Designing a nanobody against a Bacillota UPF0102 protein

The target is HMPREF1253_1062, a UPF0102 family protein from Bacillota, and the binder is a 126-residue nanobody.

Target sequence: MNKYYGNLGEDIACNFLKNEGYEILDRNYRIINSEIDIIARDRATLVFVEVKTRNNENYGRAVEAVTDTKIKRIITGAKNYIYTKKFFDVSVRFDVIEVYLKSGKINHIKDAFSVL

Starting nanobody: QVQLQESGGGLVQAGGSLTLSCAVSGLTFSDYGMGWFRQAPGKEREFVAAIISSGGFTYYTDSVKGRFTISRDNAKNTVFLQMNSLKPEDTAVYYCAAARAGGFGRFDDPETYDYWGQGTQVTVSS

The two are predicted to dock like this:
């Protein structure tokens, strides 16, 4: 059931990004101990997106910040993606999208964390 | 006017070493990634090595890994290719090339590179 709501939240985030003019390059990119929810292009920038999904059954829980461990895993996955695609000297950004399923609210946090 | 000028080519015996240099002018060198390509007679130009604008990452085609080293000196606007353990199949015209950082080009695709040198011949004899 949480997997169903997570998938719905990712679908909503993906559509939001498309409407904002992003090109969706990949979803649920997996390597060992890493998964990136959405990989998108915003003009000349390669954007790695973590999606946080909420529903009313969880509204009493605090929004969990992206942990240092999760940040390291996302960065590792991003480096692997760049290497595998052979991108040369590409500009990179890491975003978080919070999706609130009942209200329909979306909070897009650009540049939520960085490699440096 | 952008200019890339290769030097250091020549005739060398198998097992020998050469260092190629490419002097770059007419651009802000630190904004560009650099690559080396080579072309043997009757073949298409092939990727050899690349280095990003900051110098922090390098890439090599499999056949040269462990033998060739790309480096750059941003103070001198120069990129280098140190070629060790040379083999007859390394014989080619070697070209340096420059690509503006921040794009979506592939390091091994000649179309990624905006500017090219005129080439320097490397000949490896038995």
């Amino acid at each position: 059931m949480n997997k169903y709501y997570g998938n719905l939240g990712e679908d909503i985030a993906c559509n939001f990004l498309k409407n904002e003019g992003y090109e969706i390059l990949d979803r649920n990119y997996r390597i060992i101990n890493s998964e990136i929810d959405i990989i998108a292009r915003d003009r000349a920038t390669l954007v790695f997106v973590e999606v946080k999904t909420r529903n009313n059954e969880n509204y009493g829980r605090a929004v969990e910040a992206v942990t240092d461990t999760k940040i390291k895993r996302i960065i590792t996955g991003a480096k692997n993606y760049i290497y595998t695609k052979k991108f040369f000297d590409v500009s990179v950004r890491f975003d978080v999208i919070e999706v609130y399923l009942k209200s329909g609210k979306i909070n897009h946090i650009k540049d939520a964390f960085s490699v440096l | 006017q952008v200019q890339l000028q290769e030097s250091g080519g020549g005739l060398v015996q198998a097992g020998g070493s050469l260092t190629l240099s490419c002097a770059v002018s007419g651009l802000t060198f630190s904004d560009y990634g650099m690559g080396w390509f080579r072309q043997a007679p009757g073949k298409e130009r092939e990727f050899v090595a690349a280095i990003i604008s900051s110098g922090g990452f390098t890439y090599y085609t499999d056949s040269v890994k462990g033998r060739f080293t790309i480096s750059r000196d941003n103070a001198k606007n120069t990129v280098f290719l140190q070629m060790n353990s040379l083999k007859p199949e390394d014989t080619a015209v070697y070209y340096c090339a420059a690509a503006r950082a921040g794009g979506f080009g592939r390091f091994d695709d000649p179309e990624t590179y905006d500017y090219w040198g005129q080439g320097t011949q490397v000949t490896v004899s038995s």

The site includes the target's loop from K86 to S91, the helical K85, and a neighbouring patch of strand and loop around R41 and L46. Numbering is sequential along each chain, rather than following an antibody scheme. Every structure and effect here is computed, and none is measured.

All mutations are in the nanobody. Each mutant is compared with the template, the best design so far.

Mutant 1. What do F104L, R106F and T112I do to CDR3? F104 sits against the target's R41, A44, T45, L46, F87 and V90, R106 touches the similarly charged K86, and T112 grazes F88. Prediction: a large loss, with no reliable pose. Leucine may underfill the space around F104, but the three effects cannot be separated.

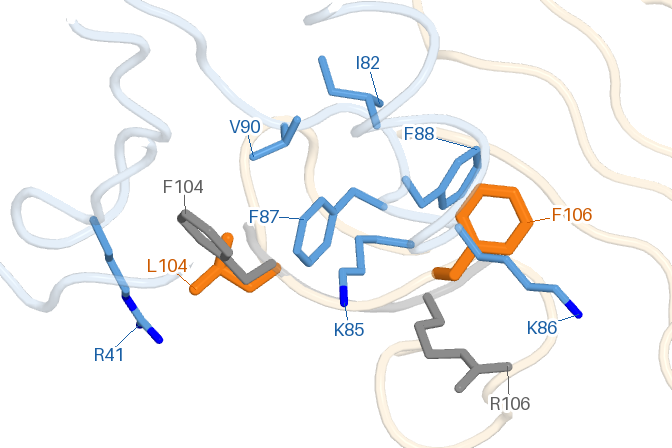
F104L and R106F overlaid on the template's pose near target R41, K86, F87 and V90, with old side chains gray, new ones orange and target residues blue. The close-ups each come from a single predicted structure, whose polar contacts are dashed; only those that persist from model to model count as bonds in the text.

Mutant 2. How does G102L fare? In CDR3, G102 forms a backbone-to-backbone hydrogen bond with the target's D89. Prediction: the mutation is expected to hurt, and the binding geometry is uncertain. Glycine allows close approaches and unusual backbone angles, which this bond may need.

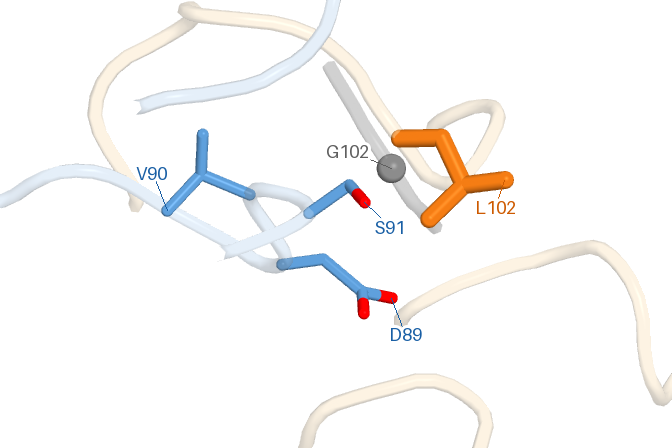
G102L beside target D89, V90 and S91.

Mutant 3. What about G33R with F104M? G33, in CDR1, only brushes the target's F88 and D89, while F104 lies against the patch around L46 and F87. Prediction: the modelled interaction gets much weaker, and no dependable pose emerges. Arginine could crowd the interface, or flexible methionine could be a poor substitute for a flat ring.

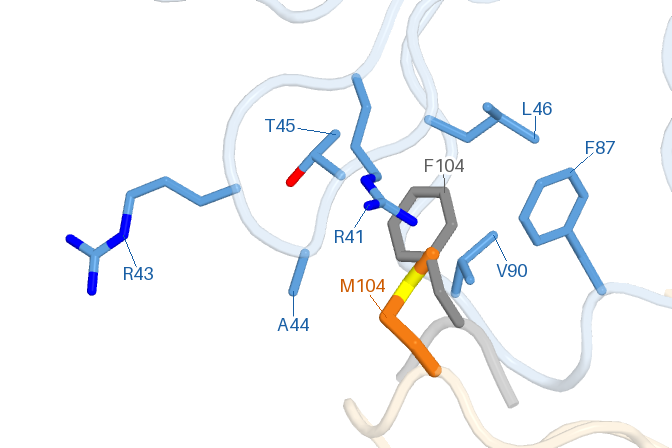
F104M among target R41, A44, L46, F87 and V90.

Mutant 4. What follows from G33N and A99R? G33 is at the edge of the target's F88 and D89, and A99, in CDR3, rests against F88. Prediction: the pair is very harmful, leaving the pose unresolved. Both mutations enlarge small residues near F88, so crowding is plausible.

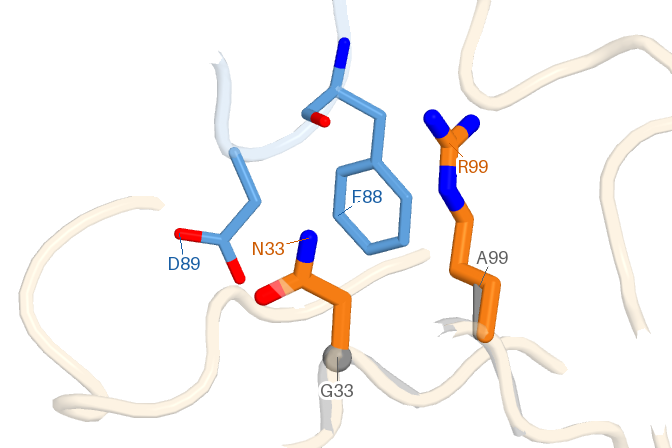
A99R and G33N overlaid on the template's pose by target F88 and D89.

Mutant 5. How do G102S and D108I affect CDR3? G102 bonds to the backbone of the target's D89, and D108 forms a salt bridge with K86. Prediction: a large loss, without a trustworthy pose. Isoleucine cannot make that salt bridge, and serine may restrict the backbone at 102.

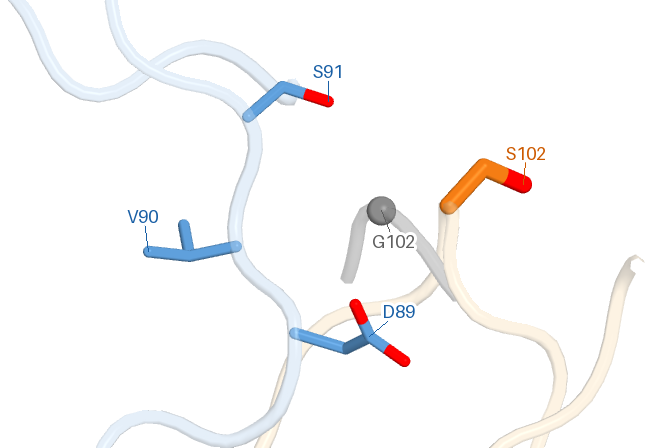
G102S overlaid on the template's pose near target D89, V90 and S91.

Mutant 6. What happens with R106W and F107Q? R106 lies against the target's K86. F107 bonds to the K86 backbone and contacts both K86 and F88. Prediction: these are expected to hurt badly, and the pose is uncertain. Removing a like charge sounds attractive, but tryptophan's bulk or the loss of the ring at 107 may outweigh any benefit.

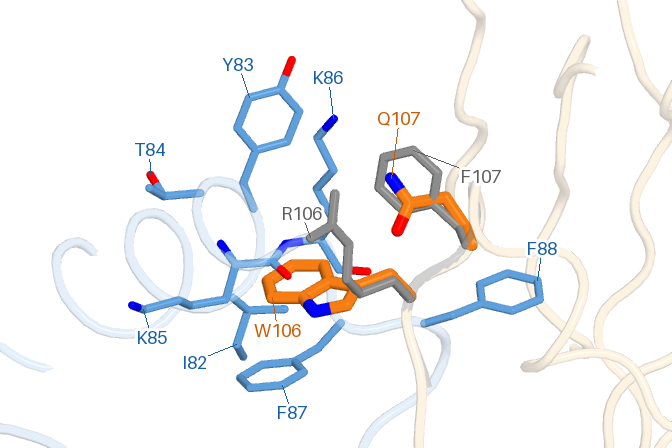
R106W and F107Q overlaid on the template's pose by target K85, K86, F87 and F88.

Mutant 7. What does G102R do? The glycine's backbone bonds to that of the target's acidic D89. Prediction: the modelled interaction gets weaker, with no convincing pose. Even a complementary charge fares poorly, which, together with the leucine result, suggests that this position needs glycine's compactness or flexibility.

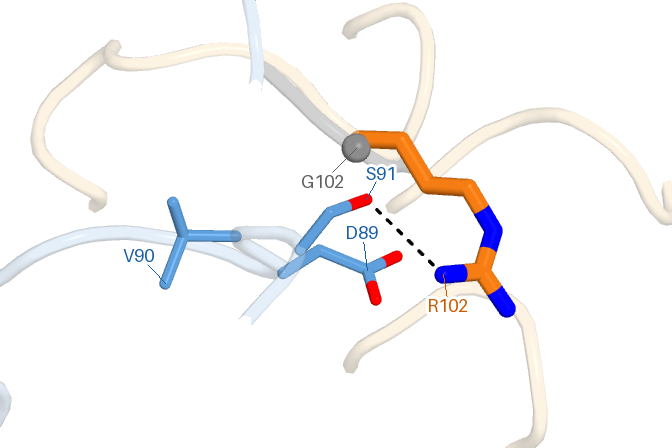
G102R beside target D89, V90 and S91.

Mutant 8. How do S53H and T112Y perform together? S53, in CDR2, hydrogen-bonds to the target's D89, including through the backbone, and T112 hardly reaches F88. Prediction: a gain, so this becomes the template. H53 keeps the hydrogen bonding and also presses against D89, while Y112 settles against F88. The added surface may explain the gain, although F104 loses contact with the target's T45.

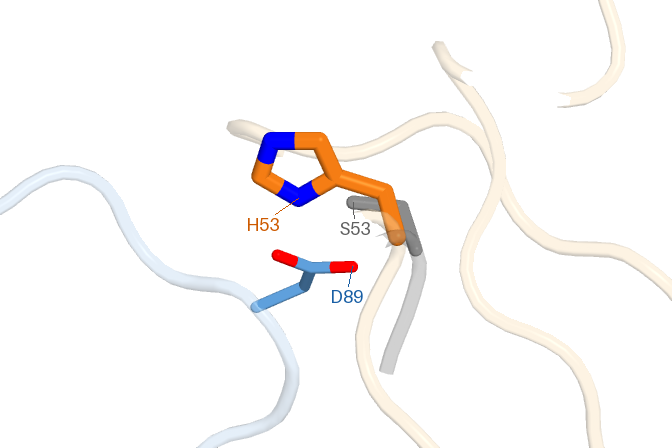
S53H next to target D89.

Mutant 9. What is the effect of Y59W? This CDR2 tyrosine touches the target's Y83 and F88. Prediction: the mutation is harmful, and the complex cannot be placed reliably. The larger ring system may fit less well beside F88.

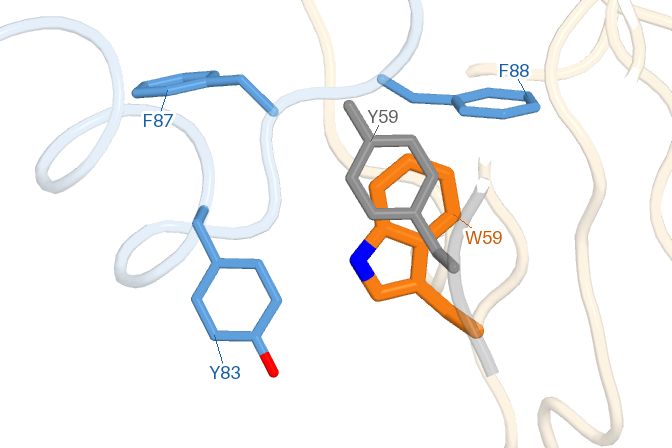
Y59W near target Y83, F87 and F88.

Mutant 10. How does CDR3 respond to F107P? F107 contacts the target's K86 and F88 and shares a backbone hydrogen bond with K86. Prediction: a large loss, with the pose in doubt. Proline has neither an aromatic ring nor a backbone NH to donate, and either absence could matter.

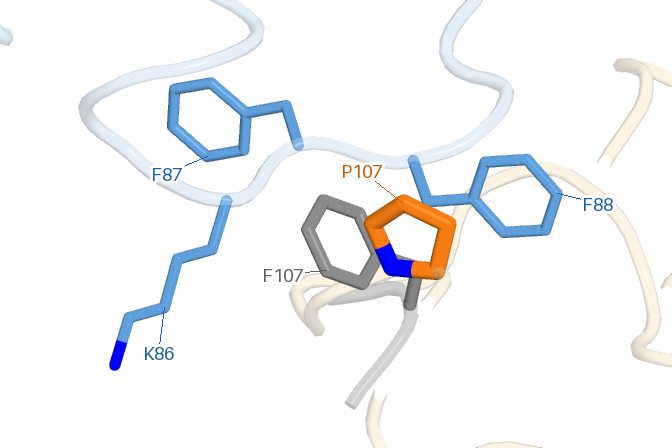
F107P beside target K86, F87 and F88.

Mutant 11. What comes of I52N, H53S and F107Y? I52, in CDR2, leans on the target's F88 and D89, H53 bonds to and covers D89, and F107 meets K86 and F88. Prediction: the modelled interaction gets stronger, and all three mutations enter the template. Y107 keeps phenylalanine's contacts, S53 keeps only the hydrogen bonding, and N52 makes just glancing contact with F88 and D89. These contacts do not explain the gain.

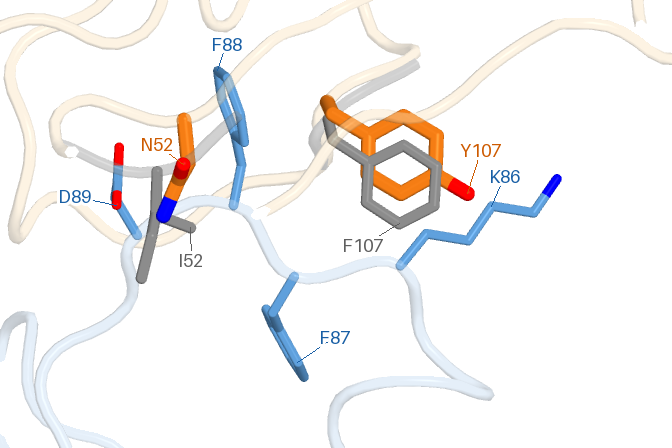
F107Y and I52N along target K86, F87, F88 and D89.

Mutant 12. Where do Y107W, D108F and Y112E lead? Y107 contacts the target's K86 and F88, D108 pairs with the charge of K86, and Y112 rests on F88. Prediction: the set is very harmful and yields no credible pose. It removes the salt bridge and replaces a ring beside F88 with a charge, though tryptophan's size could also contribute.

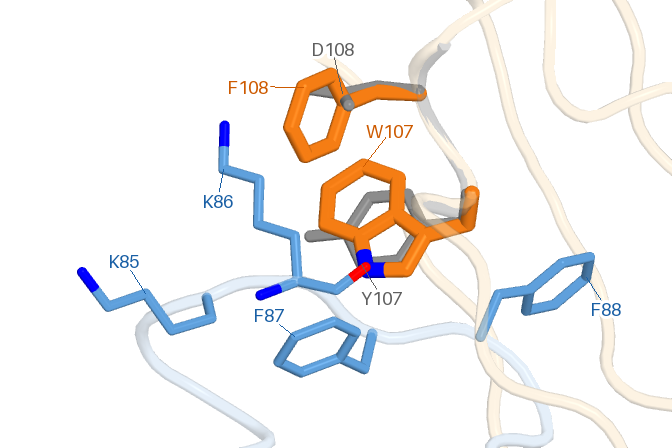
Y107W and D108F overlaid on the template's pose near target K85, K86, F87 and F88.

Mutant 13. How does Y59W behave in this template? Here Y59 packs against the target's F88. Prediction: it is expected to hurt a great deal, and the pose is again unreliable. The mutations nearby apparently do not help accommodate tryptophan.

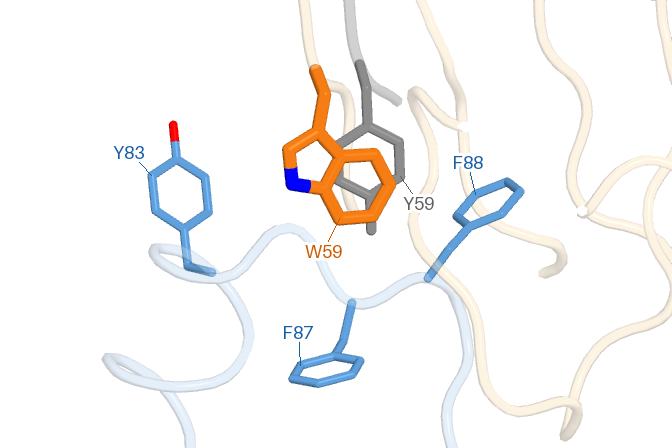
Y59W with target Y83, F87 and F88.

Mutant 14. What about Y107V and Y112T? Both tyrosines touch the target's F88, and Y107 also contacts K86 and bonds to its backbone. Prediction: a loss. V107 retains those contacts, but T112 only skims F88. Y59 gains a hydrogen bond to the target's F87 backbone, and F104 regains T45. Reduced aromatic coverage of F88 probably outweighs these additions.

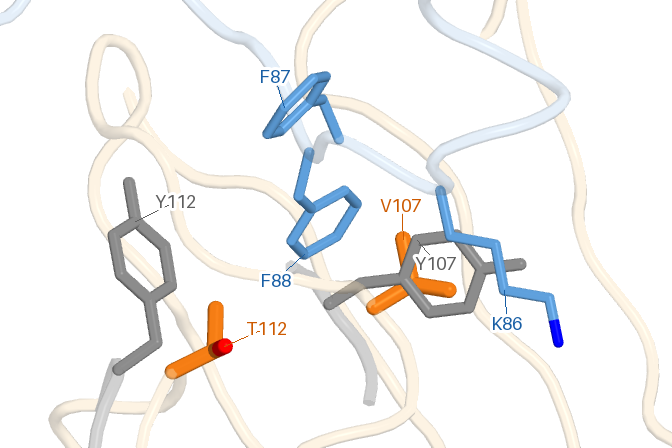
Y107V and Y112T near target K86, F87 and F88.

Mutant 15. What does S53H do alone? The template's serine hydrogen-bonds to the target's D89. Prediction: the mutation is helpful and is carried forward. H53 preserves the bonding and adds packing against D89, while the nanobody's N52 gains its own hydrogen bond to that aspartate. Histidine seems to suit D89 by offering both a polar partner and a broad surface.

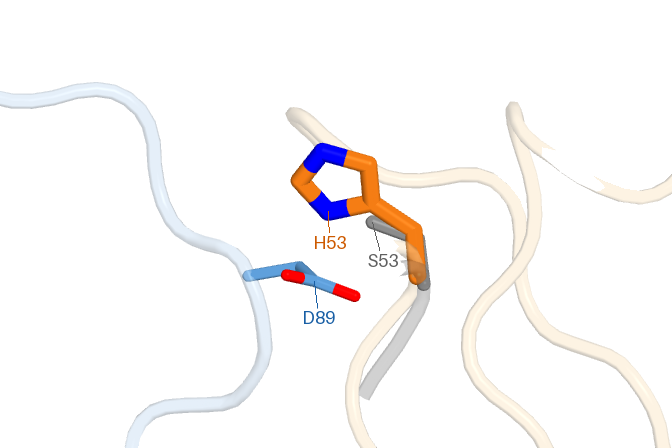
S53H beside target D89.

Mutant 16. How do Y59W and Y107P combine? Both tyrosines lie against the target's F88, and Y107 also engages K86. Prediction: the modelled interaction gets far weaker, with no secure pose. Each substitution was unfavorable in an earlier template, so both may contribute.

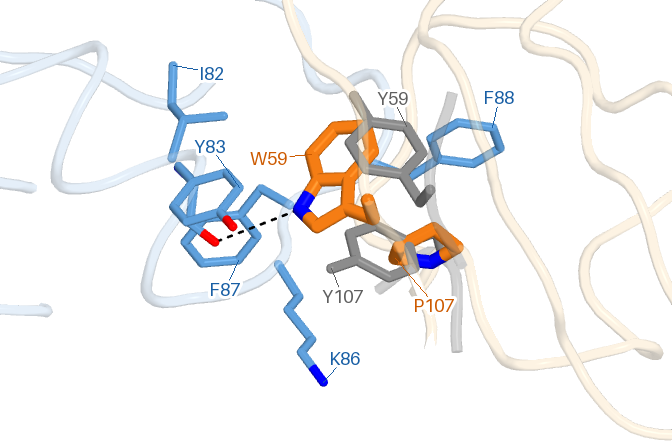
Y107P and Y59W near target Y83, K86, F87 and F88.

Mutant 17. What does Y107P do by itself? Y107 touches the target's K86 and F88 and bonds to the K86 backbone. Prediction: a large loss. P107 still meets F88 but loses K86, and the D108–K86 salt bridge and N52–D89 hydrogen bond also disappear. New contacts from the nanobody's N52, F57 and Y59, to the target's F88, I82 and F87 respectively, do not compensate. Since valine kept the backbone bond, proline's missing NH is a likely cause.

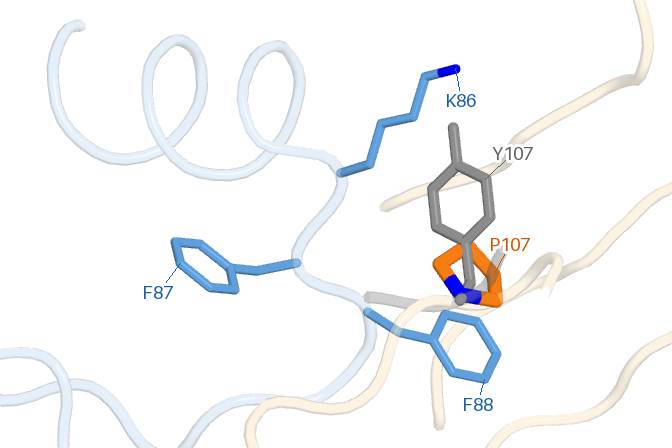
Y107P beside target K86, F87 and F88.

Mutant 18. How does Y59W alone fare alongside N52 and H53? Y59 rests against the target's F88. Prediction: it is expected to hurt. W59 still contacts F88, but N52 loses its hydrogen bond to D89. The larger ring may shift CDR2 without adding useful contact.

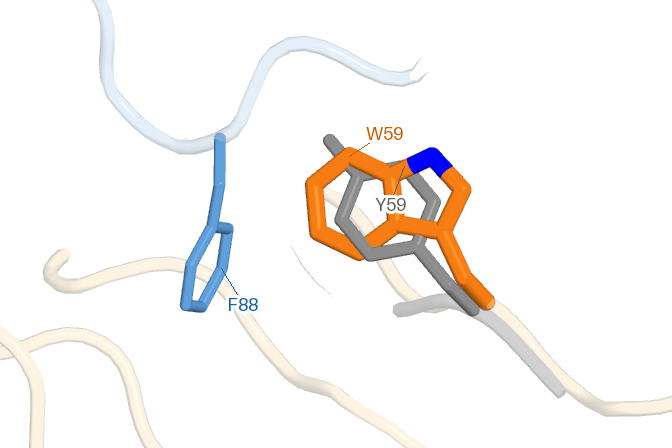
Y59W next to target F88.

The best design is mutant 15, which carries I52N, S53H, F107Y and T112Y. It shows a large predicted gain over the start, and its modelled interface is moderately confident.

Final nanobody: QVQLQESGGGLVQAGGSLTLSCAVSGLTFSDYGMGWFRQAPGKEREFVAAINHSGGFTYYTDSVKGRFTISRDNAKNTVFLQMNSLKPEDTAVYYCAAARAGGFGRYDDPEYYDYWGQGTQVTVSS

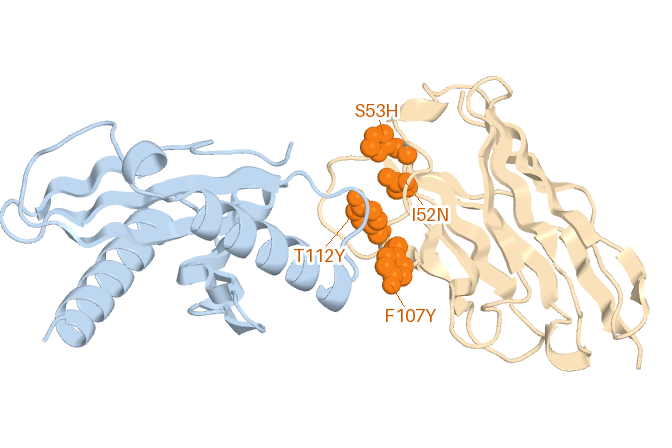
The final complex, with the target pale blue, the nanobody pale orange and side chains that differ from the start as orange spheres.

What does this target want? The predictions favor a binder that follows the backbone of its K86–D89 stretch, hydrogen-bonding through nanobody positions 102, 105 and 107. They favor surrounding the target's F88 with tyrosines at 59, 107, 112 and 113, alongside the small A50. The target's D89 suits polar partners, with histidine at 53 the best-supported choice and asparagine at 52 beside it.

The favored design also keeps F104 against the target's L46, F87 and V90, and the acidic D108 opposite K86, although these nanobody positions were only changed in combination with others. The clearest things to avoid are a bulky replacement for G102, proline at 107 and tryptophan at 59. With less certainty, the predictions also favor leaving positions 33 and 99 small.